Interviewer: The target is PTS lactose/cellobiose transporter subunit IIA, from Lactobacillaceae: MEKSTKSQELISVSMQIIMHAGNAKNLASSAFEAAKTKNFKKAQEQIDSARSEITSAHNAQTNIIQSEAKGVVYDYSPLFAHAQDTLMTISSEMNNIERMIEVLKILFEKEENYNE

The starting binder is a nanobody, numbered sequentially along its chain: EVQLLESGGGEVQPGGSLRLSCAASGFISSFNAESWYRQAPGKQREWVSTIFRGGTIAYAESVKGRFTISRDNAKNTLYLQMSSLRAEDTAVYYCAAILFRRARGNLGGYNLIFYWGQGTLVTVKP

Structure prediction before any mutation:
Amino acid sequence: MEKSTKSQELISVSMQIIMHAGNAKNLASSAFEAAKTKNFKKAQEQIDSARSEITSAHNAQTNIIQSEAKGVVYDYSPLFAHAQDTLMTISSEMNNIERMIEVLKILFEKEENYNE
Amino acid sequence: EVQLLESGGGEVQPGGSLRLSCAASGFISSFNAESWYRQAPGKQREWVSTIFRGGTIAYAESVKGRFTISRDNAKNTLYLQMSSLRAEDTAVYYCAAILFRRARGNLGGYNLIFYWGQGTLVTVKP
């Protein structure tokens, strides 16, 4: 019973993490598309939303960590490990997309100054 | 491109039943997992149930014993049979599909593509 309940908790948390990570990836990708057409306000709004999704995924992990610190013992879960890897990979992708958006801003500023 | 289209939402009395459907179209191979999520007014979207490739099924505790996920491979359609519905089940229900493959043209998320439907509203009357 206690083992079954802990296993269900890990499954539910893993699926929440995967959802939040997937949403963040979609938002960051859309932000980059908006930035390519100079819509940097929309791009920033979508990046902010992606960060909120990443935060929500990390918060789901924090609940597991706090339970373990209180003495709850969790069995190894390949699904949970995959969820964590997915979150960290997408977090890195998002950081790179933000840098690419900054590069676009610089390029469009140079283009504007040249044409003046 | 993959598209997911939910249907079957509507109004129902407490204790009633509904069956939701999610038809997949576009580029179709076997998804690694297919899921239902839901979002109640003012709340975050939450996981409801998943069927994995190979037939393994998982449910959130809040719906266990009341909801049944299933799949019709011939119709490429995912189902959620909901019974013993309660007011707290009122939400927009979303179909999601997970493919563990490199996304074409994407730099990150090499193992995960996550597809969403647009949602179908389920209202359980007070």

All structures and outcomes here are inferred from computed predictions, not measured.

The first design changes binder phenylalanine 52 to leucine, leucine 112 to phenylalanine and phenylalanine 114 to serine. Phe52 in CDR2 grazes target Leu79. In CDR3, Leu112 brushes target Lys25, Thr86 and Ile90, while Phe114 rests against target Ile18, Met19 and Gly22. Is this a weaker binder?

Designer: Yes, it is predicted to be weaker, and it has no reliable placement on the target. Serine would give up the ring's nonpolar contacts, but any of the three edits could contribute.

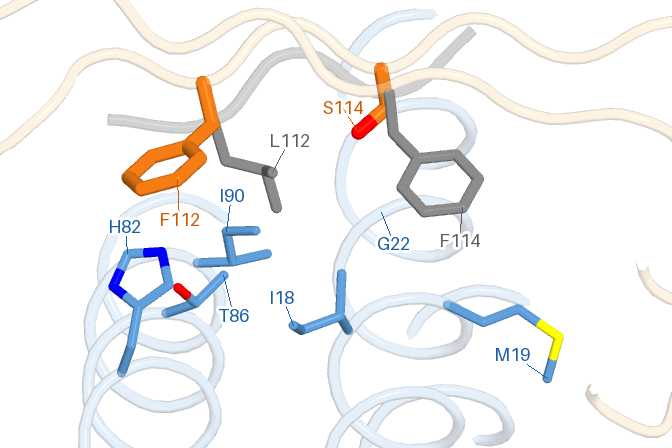
Leucine 112 to phenylalanine and phenylalanine 114 to serine are overlaid on the earlier pose, with old side chains gray, new ones orange, and target residues, including Ile18, Met19 and Ile90, blue. In every panel, a dashed line is a polar contact in that particular model; the description keeps to bonds found in a majority of the models.

Interviewer: Gly109 in the binder's CDR3 has no stable target contact. What does glycine 109 to glutamine do to affinity?

Designer: It leaves predicted affinity about the same. Glutamine finds no lasting contact either, which probably explains the tolerance. The parent sequence, meaning the best so far, stays as it is.

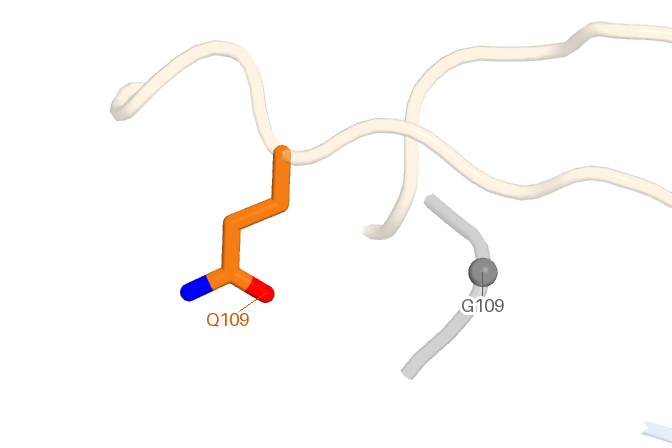
Glycine 109 to glutamine is shown with the old binder laid onto the new pose.

Interviewer: Binder Ser35, in CDR1, lightly touches target Met15, and Phe114 covers target Ile18, Met19 and Gly22. With serine 35 to phenylalanine and phenylalanine 114 to methionine, does the binder hold on any differently?

Designer: Yes, it loses much of its predicted hold, and its position becomes uncertain. A ring at 35 may crowd the interface, or flexible methionine may replace the flat ring at 114 poorly.

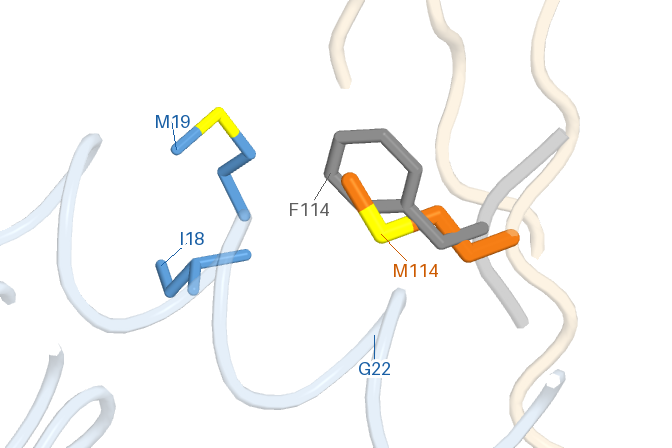
Phenylalanine 114 to methionine is overlaid on the earlier pose beside target Ile18, Met19 and Gly22.

Interviewer: Would phenylalanine 52 to methionine, leucine 107 to tyrosine and glycine 108 to aspartate strengthen the grip? Phe52 just reaches target Leu79, and the two CDR3 residues have no regular contact.

Designer: No, the modelled grip weakens. No dependable binding arrangement emerges, so I cannot tell whether losing the ring or altering the loop is responsible.

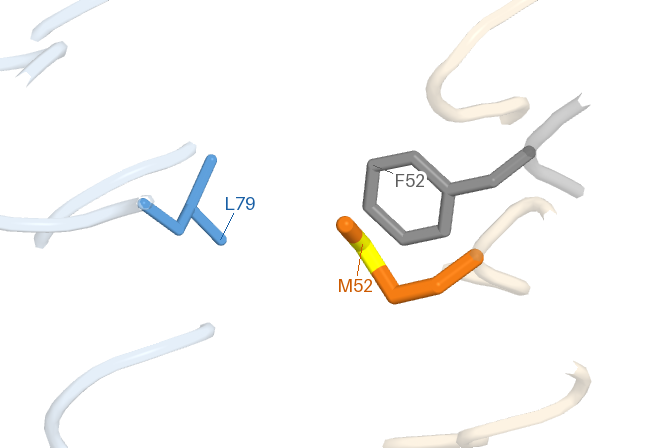
Phenylalanine 52 to methionine appears beside target Leu79.

Interviewer: Binder Leu112 skims target Lys25, Thr86 and Ile90. With leucine 112 to threonine, is binding increased, decreased or unchanged?

Designer: Essentially unchanged in the prediction. Threonine keeps only a light touch on target Lys25, suggesting that leucine's glancing contacts add little in this parent sequence. The edit is not kept.

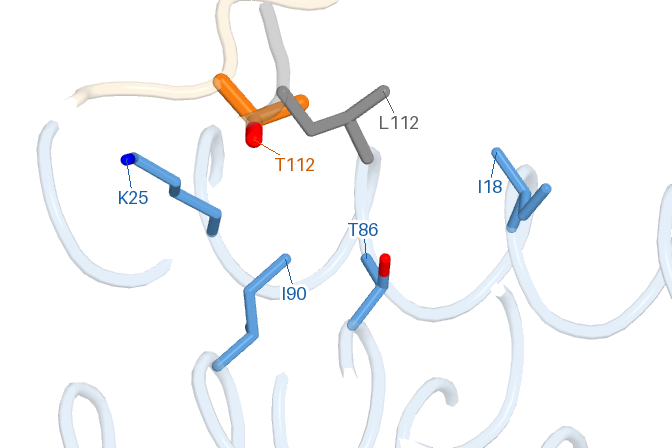
Leucine 112 to threonine is drawn with target Ile18, Lys25, Thr86 and Ile90.

Interviewer: Take serine 35 to arginine, phenylalanine 52 to leucine and phenylalanine 114 to leucine. The first two positions graze target Met15 and Leu79 respectively, and the third lies on target Ile18, Met19 and Gly22. Is the binder weaker?

Designer: Yes, it is predicted to be far weaker, with no trustworthy placement. Leucine is nonpolar but lacks a broad aromatic face, and arginine brings bulk and charge near a target methionine. Either could hurt.

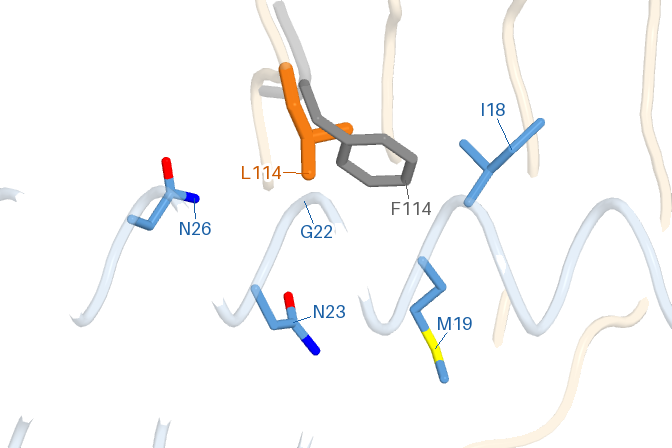
Phenylalanine 114 to leucine is overlaid on the earlier pose near target Ile18, Met19, Gly22, Asn23 and Asn26.

Interviewer: What do asparagine 111 to threonine and phenylalanine 114 to tyrosine do to affinity? Asn111, in CDR3, has no steady partner, while Phe114 sits on the target helix at Ile18, Met19 and Gly22.

Designer: They sharply reduce predicted affinity and leave the complex uncertain. Tyrosine adds only a hydroxyl, so the site may lack room for it, although the edit at 111 could share the blame.

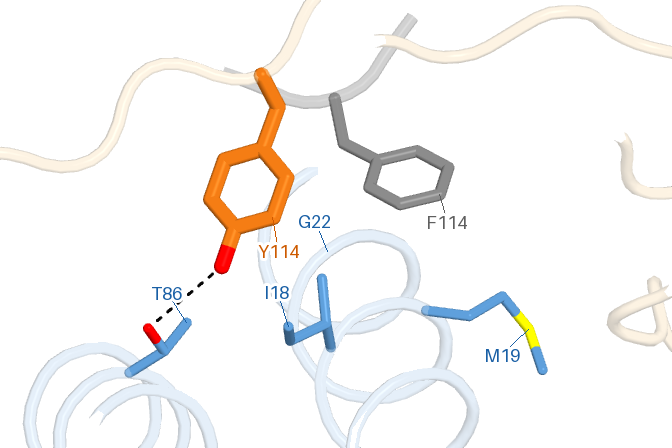
Phenylalanine 114 to tyrosine appears with target Ile18, Met19, Gly22 and Thr86.

Interviewer: If we swap only phenylalanine 114 to glutamate, over those same three target residues, does the hold differ?

Designer: Yes, the computed hold is much poorer, with no convincing bound position. This isolates position 114. Target Gly22 has no side chain, so it probably leaves a hollow beside Ile18 and Met19 that suits a ring. A carboxylate there would shed water with little compensation.

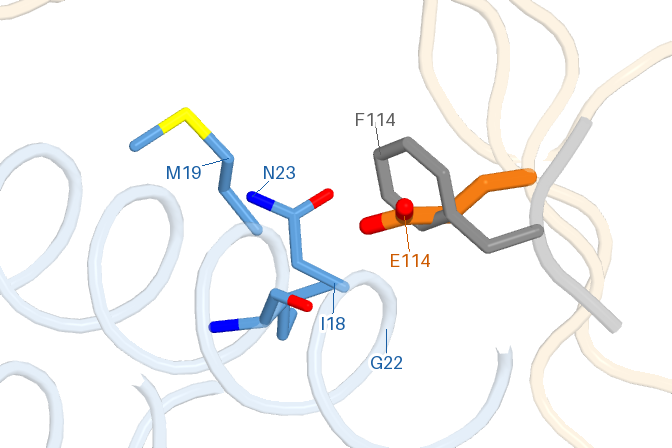
Phenylalanine 114 to glutamate is shown against target Ile18, Met19, Gly22 and Asn23.

Interviewer: Would arginine 53 to serine in CDR2, with leucine 99 to arginine in CDR3, strengthen the grip? Neither old residue consistently touches the target.

Designer: Yes, predicted binding strengthens, and both edits enter the parent sequence. Neither new residue makes a stable target contact, so contacts do not explain the gain, and neither edit can take sole credit.

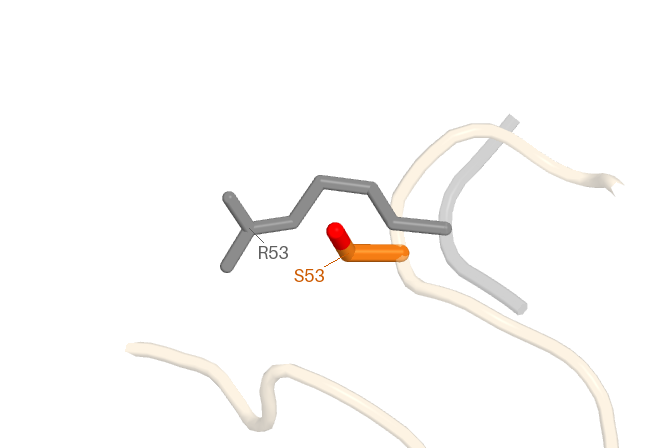
Arginine 53 to serine is shown with no target residue close enough to draw.

Interviewer: In this parent sequence, CDR3's Ile98 brushes target Met15 and Ile18, and its Phe100 leans on target His82. How would you classify binding after isoleucine 98 to valine and phenylalanine 100 to tyrosine?

Designer: Decreased, by prediction. Neither position keeps a steady target contact. Valine may be too short to reach, and the added hydroxyl may shift the ring, but their effects are not separated.

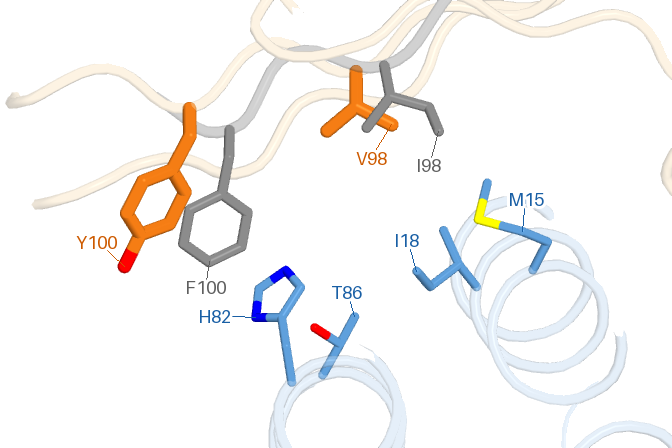
Isoleucine 98 to valine and phenylalanine 100 to tyrosine appear with target Met15, Ile18, His82 and Thr86.

Interviewer: Binder Tyr59, in CDR2, now grazes target Gln8, and Leu112 presses against target Ile90. Do tyrosine 59 to leucine and leucine 112 to tyrosine make a weaker binder?

Designer: Yes, a much weaker one in the prediction, and it cannot be placed reliably. Tyrosine may be too large at 112, or leucine may support the CDR2 edge less well.

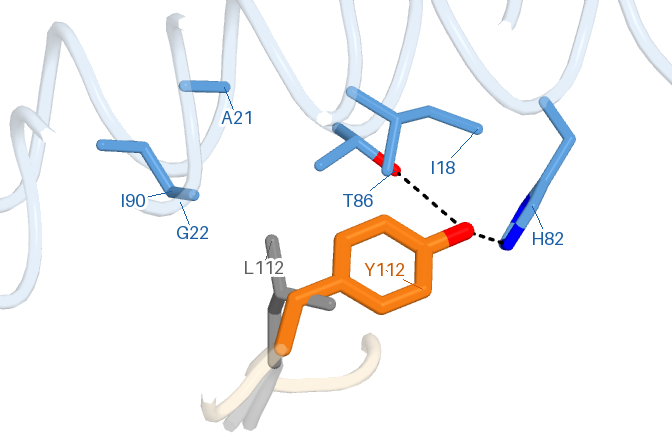
Leucine 112 to tyrosine is drawn among target Ile18, Ala21, Gly22, His82, Thr86 and Ile90.

Interviewer: Binder Ile113, in CDR3, makes no persistent target contact. What does isoleucine 113 to phenylalanine do to affinity?

Designer: It raises predicted affinity, and the parent sequence takes it up. The ring has no steady target contact either. An influence on loop shape is possible, but the contacts offer no explanation.

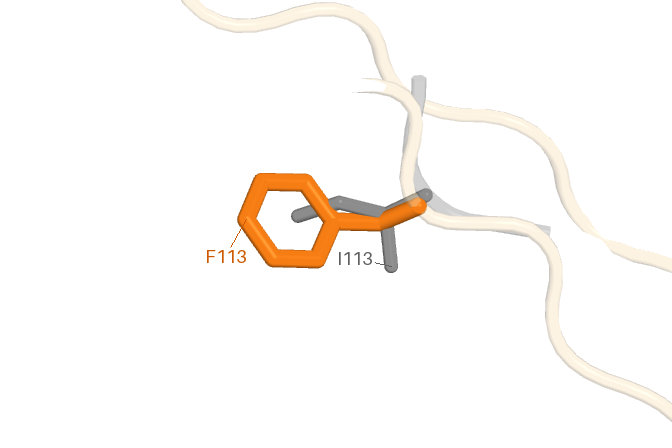
Isoleucine 113 to phenylalanine is shown with no target residue in drawing range.

Interviewer: Suppose we change glutamate 34 to leucine in CDR1, glycine 109 to serine and phenylalanine 113 to glutamate. None of the old residues steadily contacts the target. Does the binder hold on differently?

Designer: Yes, it is predicted to hold on better, and all three edits carry forward. The new residues also lack stable target contacts, but binder Ile98 now settles against target Ile18, and binder Phe100 against target Thr86. The edits may together reseat CDR3. An aromatic ring at 113 appears unnecessary in this combination.

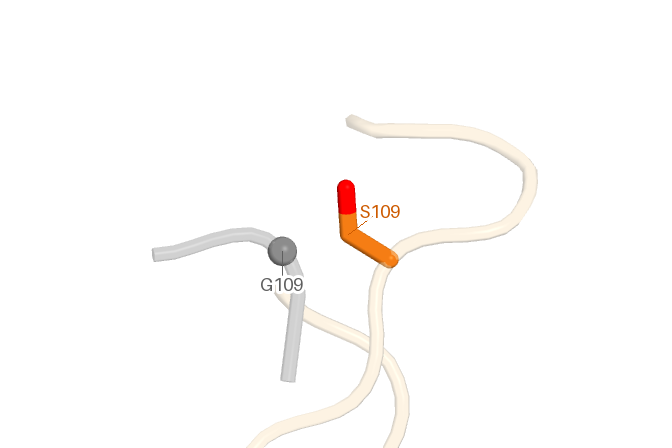
Glycine 109 to serine is shown with no target residue near enough to include.

Interviewer: Would serine 35 to phenylalanine, threonine 50 to leucine and tyrosine 59 to threonine strengthen the grip? Ser35 brushes target Met15, Thr50 in CDR2 rests against it, and Tyr59 has a backbone hydrogen bond with target Gln8.

Designer: No, the expected grip weakens greatly, and no clear binding arrangement remains. Two larger side chains may overfill the space around target Met15, though losing the ring at 59 could also matter.

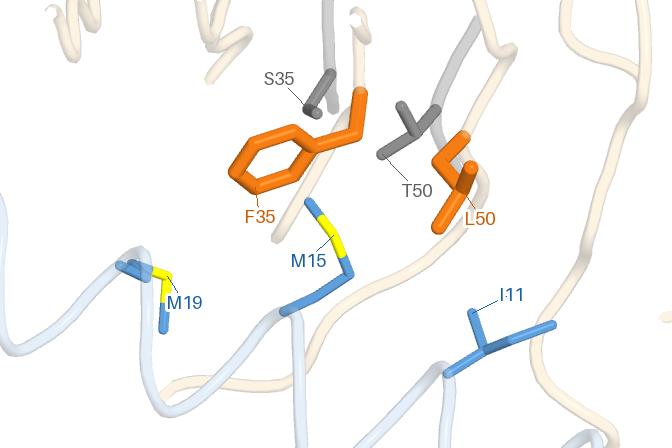
Threonine 50 to leucine and serine 35 to phenylalanine appear with target Ile11, Met15 and Met19.

Interviewer: Binder Phe114 still covers target Ile18, Met19 and Gly22, and now has a backbone hydrogen bond with target Asn26. Classify the effect on binding of phenylalanine 114 to tyrosine alone.

Designer: Greatly decreased in the prediction, with the binder's position left in doubt. Here the hydroxyl is the only difference. I infer a snug, nonpolar site where an added polar group either clashes or is buried without a partner.

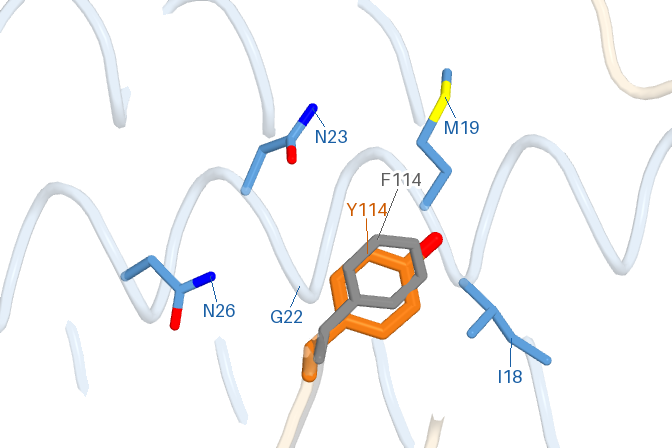
Phenylalanine 114 to tyrosine is overlaid on the earlier pose beside target Ile18, Met19, Gly22, Asn23 and Asn26.

Interviewer: Consider serine 35 to isoleucine, phenylalanine 100 to tyrosine and asparagine 111 to lysine. Ser35 grazes target Met15, Phe100 lies against target His82 and Thr86, and Asn111 just reaches target Lys25. Is this binder weaker?

Designer: Yes, it is predicted to be far weaker. Ile35 sits against target Met15, and Tyr100 stays on target His82 and hydrogen bonds to it, but leaves Thr86. Lys111 has no stable contact, perhaps being repelled by target Lys25, and binder Leu112 loses its packing against target Ala21 and Gly22. The new contacts apparently cannot offset a disturbed CDR3.

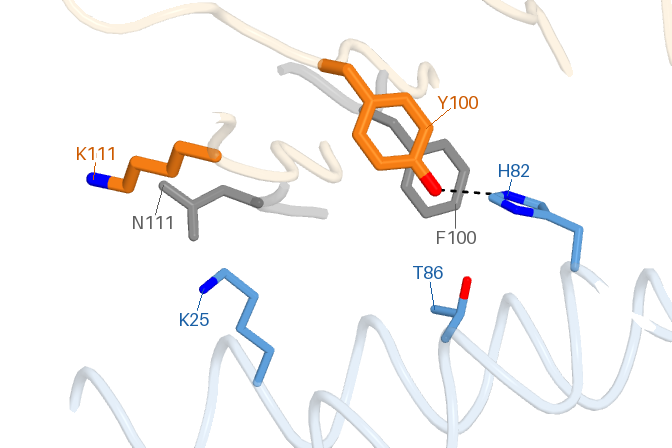
Phenylalanine 100 to tyrosine and asparagine 111 to lysine are drawn with target Lys25, His82 and Thr86.

Interviewer: Which design ranks highest overall?

Designer: The one combining glutamate 34 to leucine, arginine 53 to serine, leucine 99 to arginine, glycine 109 to serine and isoleucine 113 to glutamate. It is predicted to bind far better than the start, with a confidently modelled interface.

Its sequence is: EVQLLESGGGEVQPGGSLRLSCAASGFISSFNALSWYRQAPGKQREWVSTIFSGGTIAYAESVKGRFTISRDNAKNTLYLQMSSLRAEDTAVYYCAAIRFRRARGNLGSYNLEFYWGQGTLVTVKP

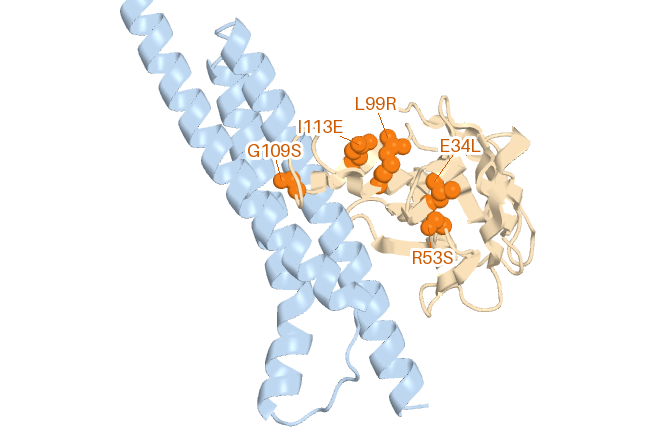
The final complex shows the target in pale blue and the binder in pale orange, with side chains that differ from the start as orange spheres.

Interviewer: What does this target want from a binder?

Designer: The predictions favor a largely aromatic, nonpolar face against its helices. In the binder's framework, Tyr37, Arg45 and Trp116 gather around target Met19, while Trp47 covers target Ile11, Ser12 and Met15. These four also hydrogen bond with the target at Met15, Gln16 or Asn23, and binder Tyr59 and Lys64 do so at Gln8. No design varies the framework residues, so their importance is inferred from contacts alone.

The clearest preference is for phenylalanine at binder position 114, over target Ile18, Met19 and Gly22, where tyrosine or glutamate alone is very costly. More tentatively, the predictions favor keeping binder Phe52, Ile98, Phe100 and Leu112 nonpolar, though threonine at 112 is tolerated in the starting sequence. They also favor small residues at 35 and 50, beside target Met15. Designs with bulk there, tyrosine at 100 or a ring at 112 all fare worse, always alongside other edits. The predicted gains come from keeping the contact residues and varying loop positions that have no steady target contact of their own.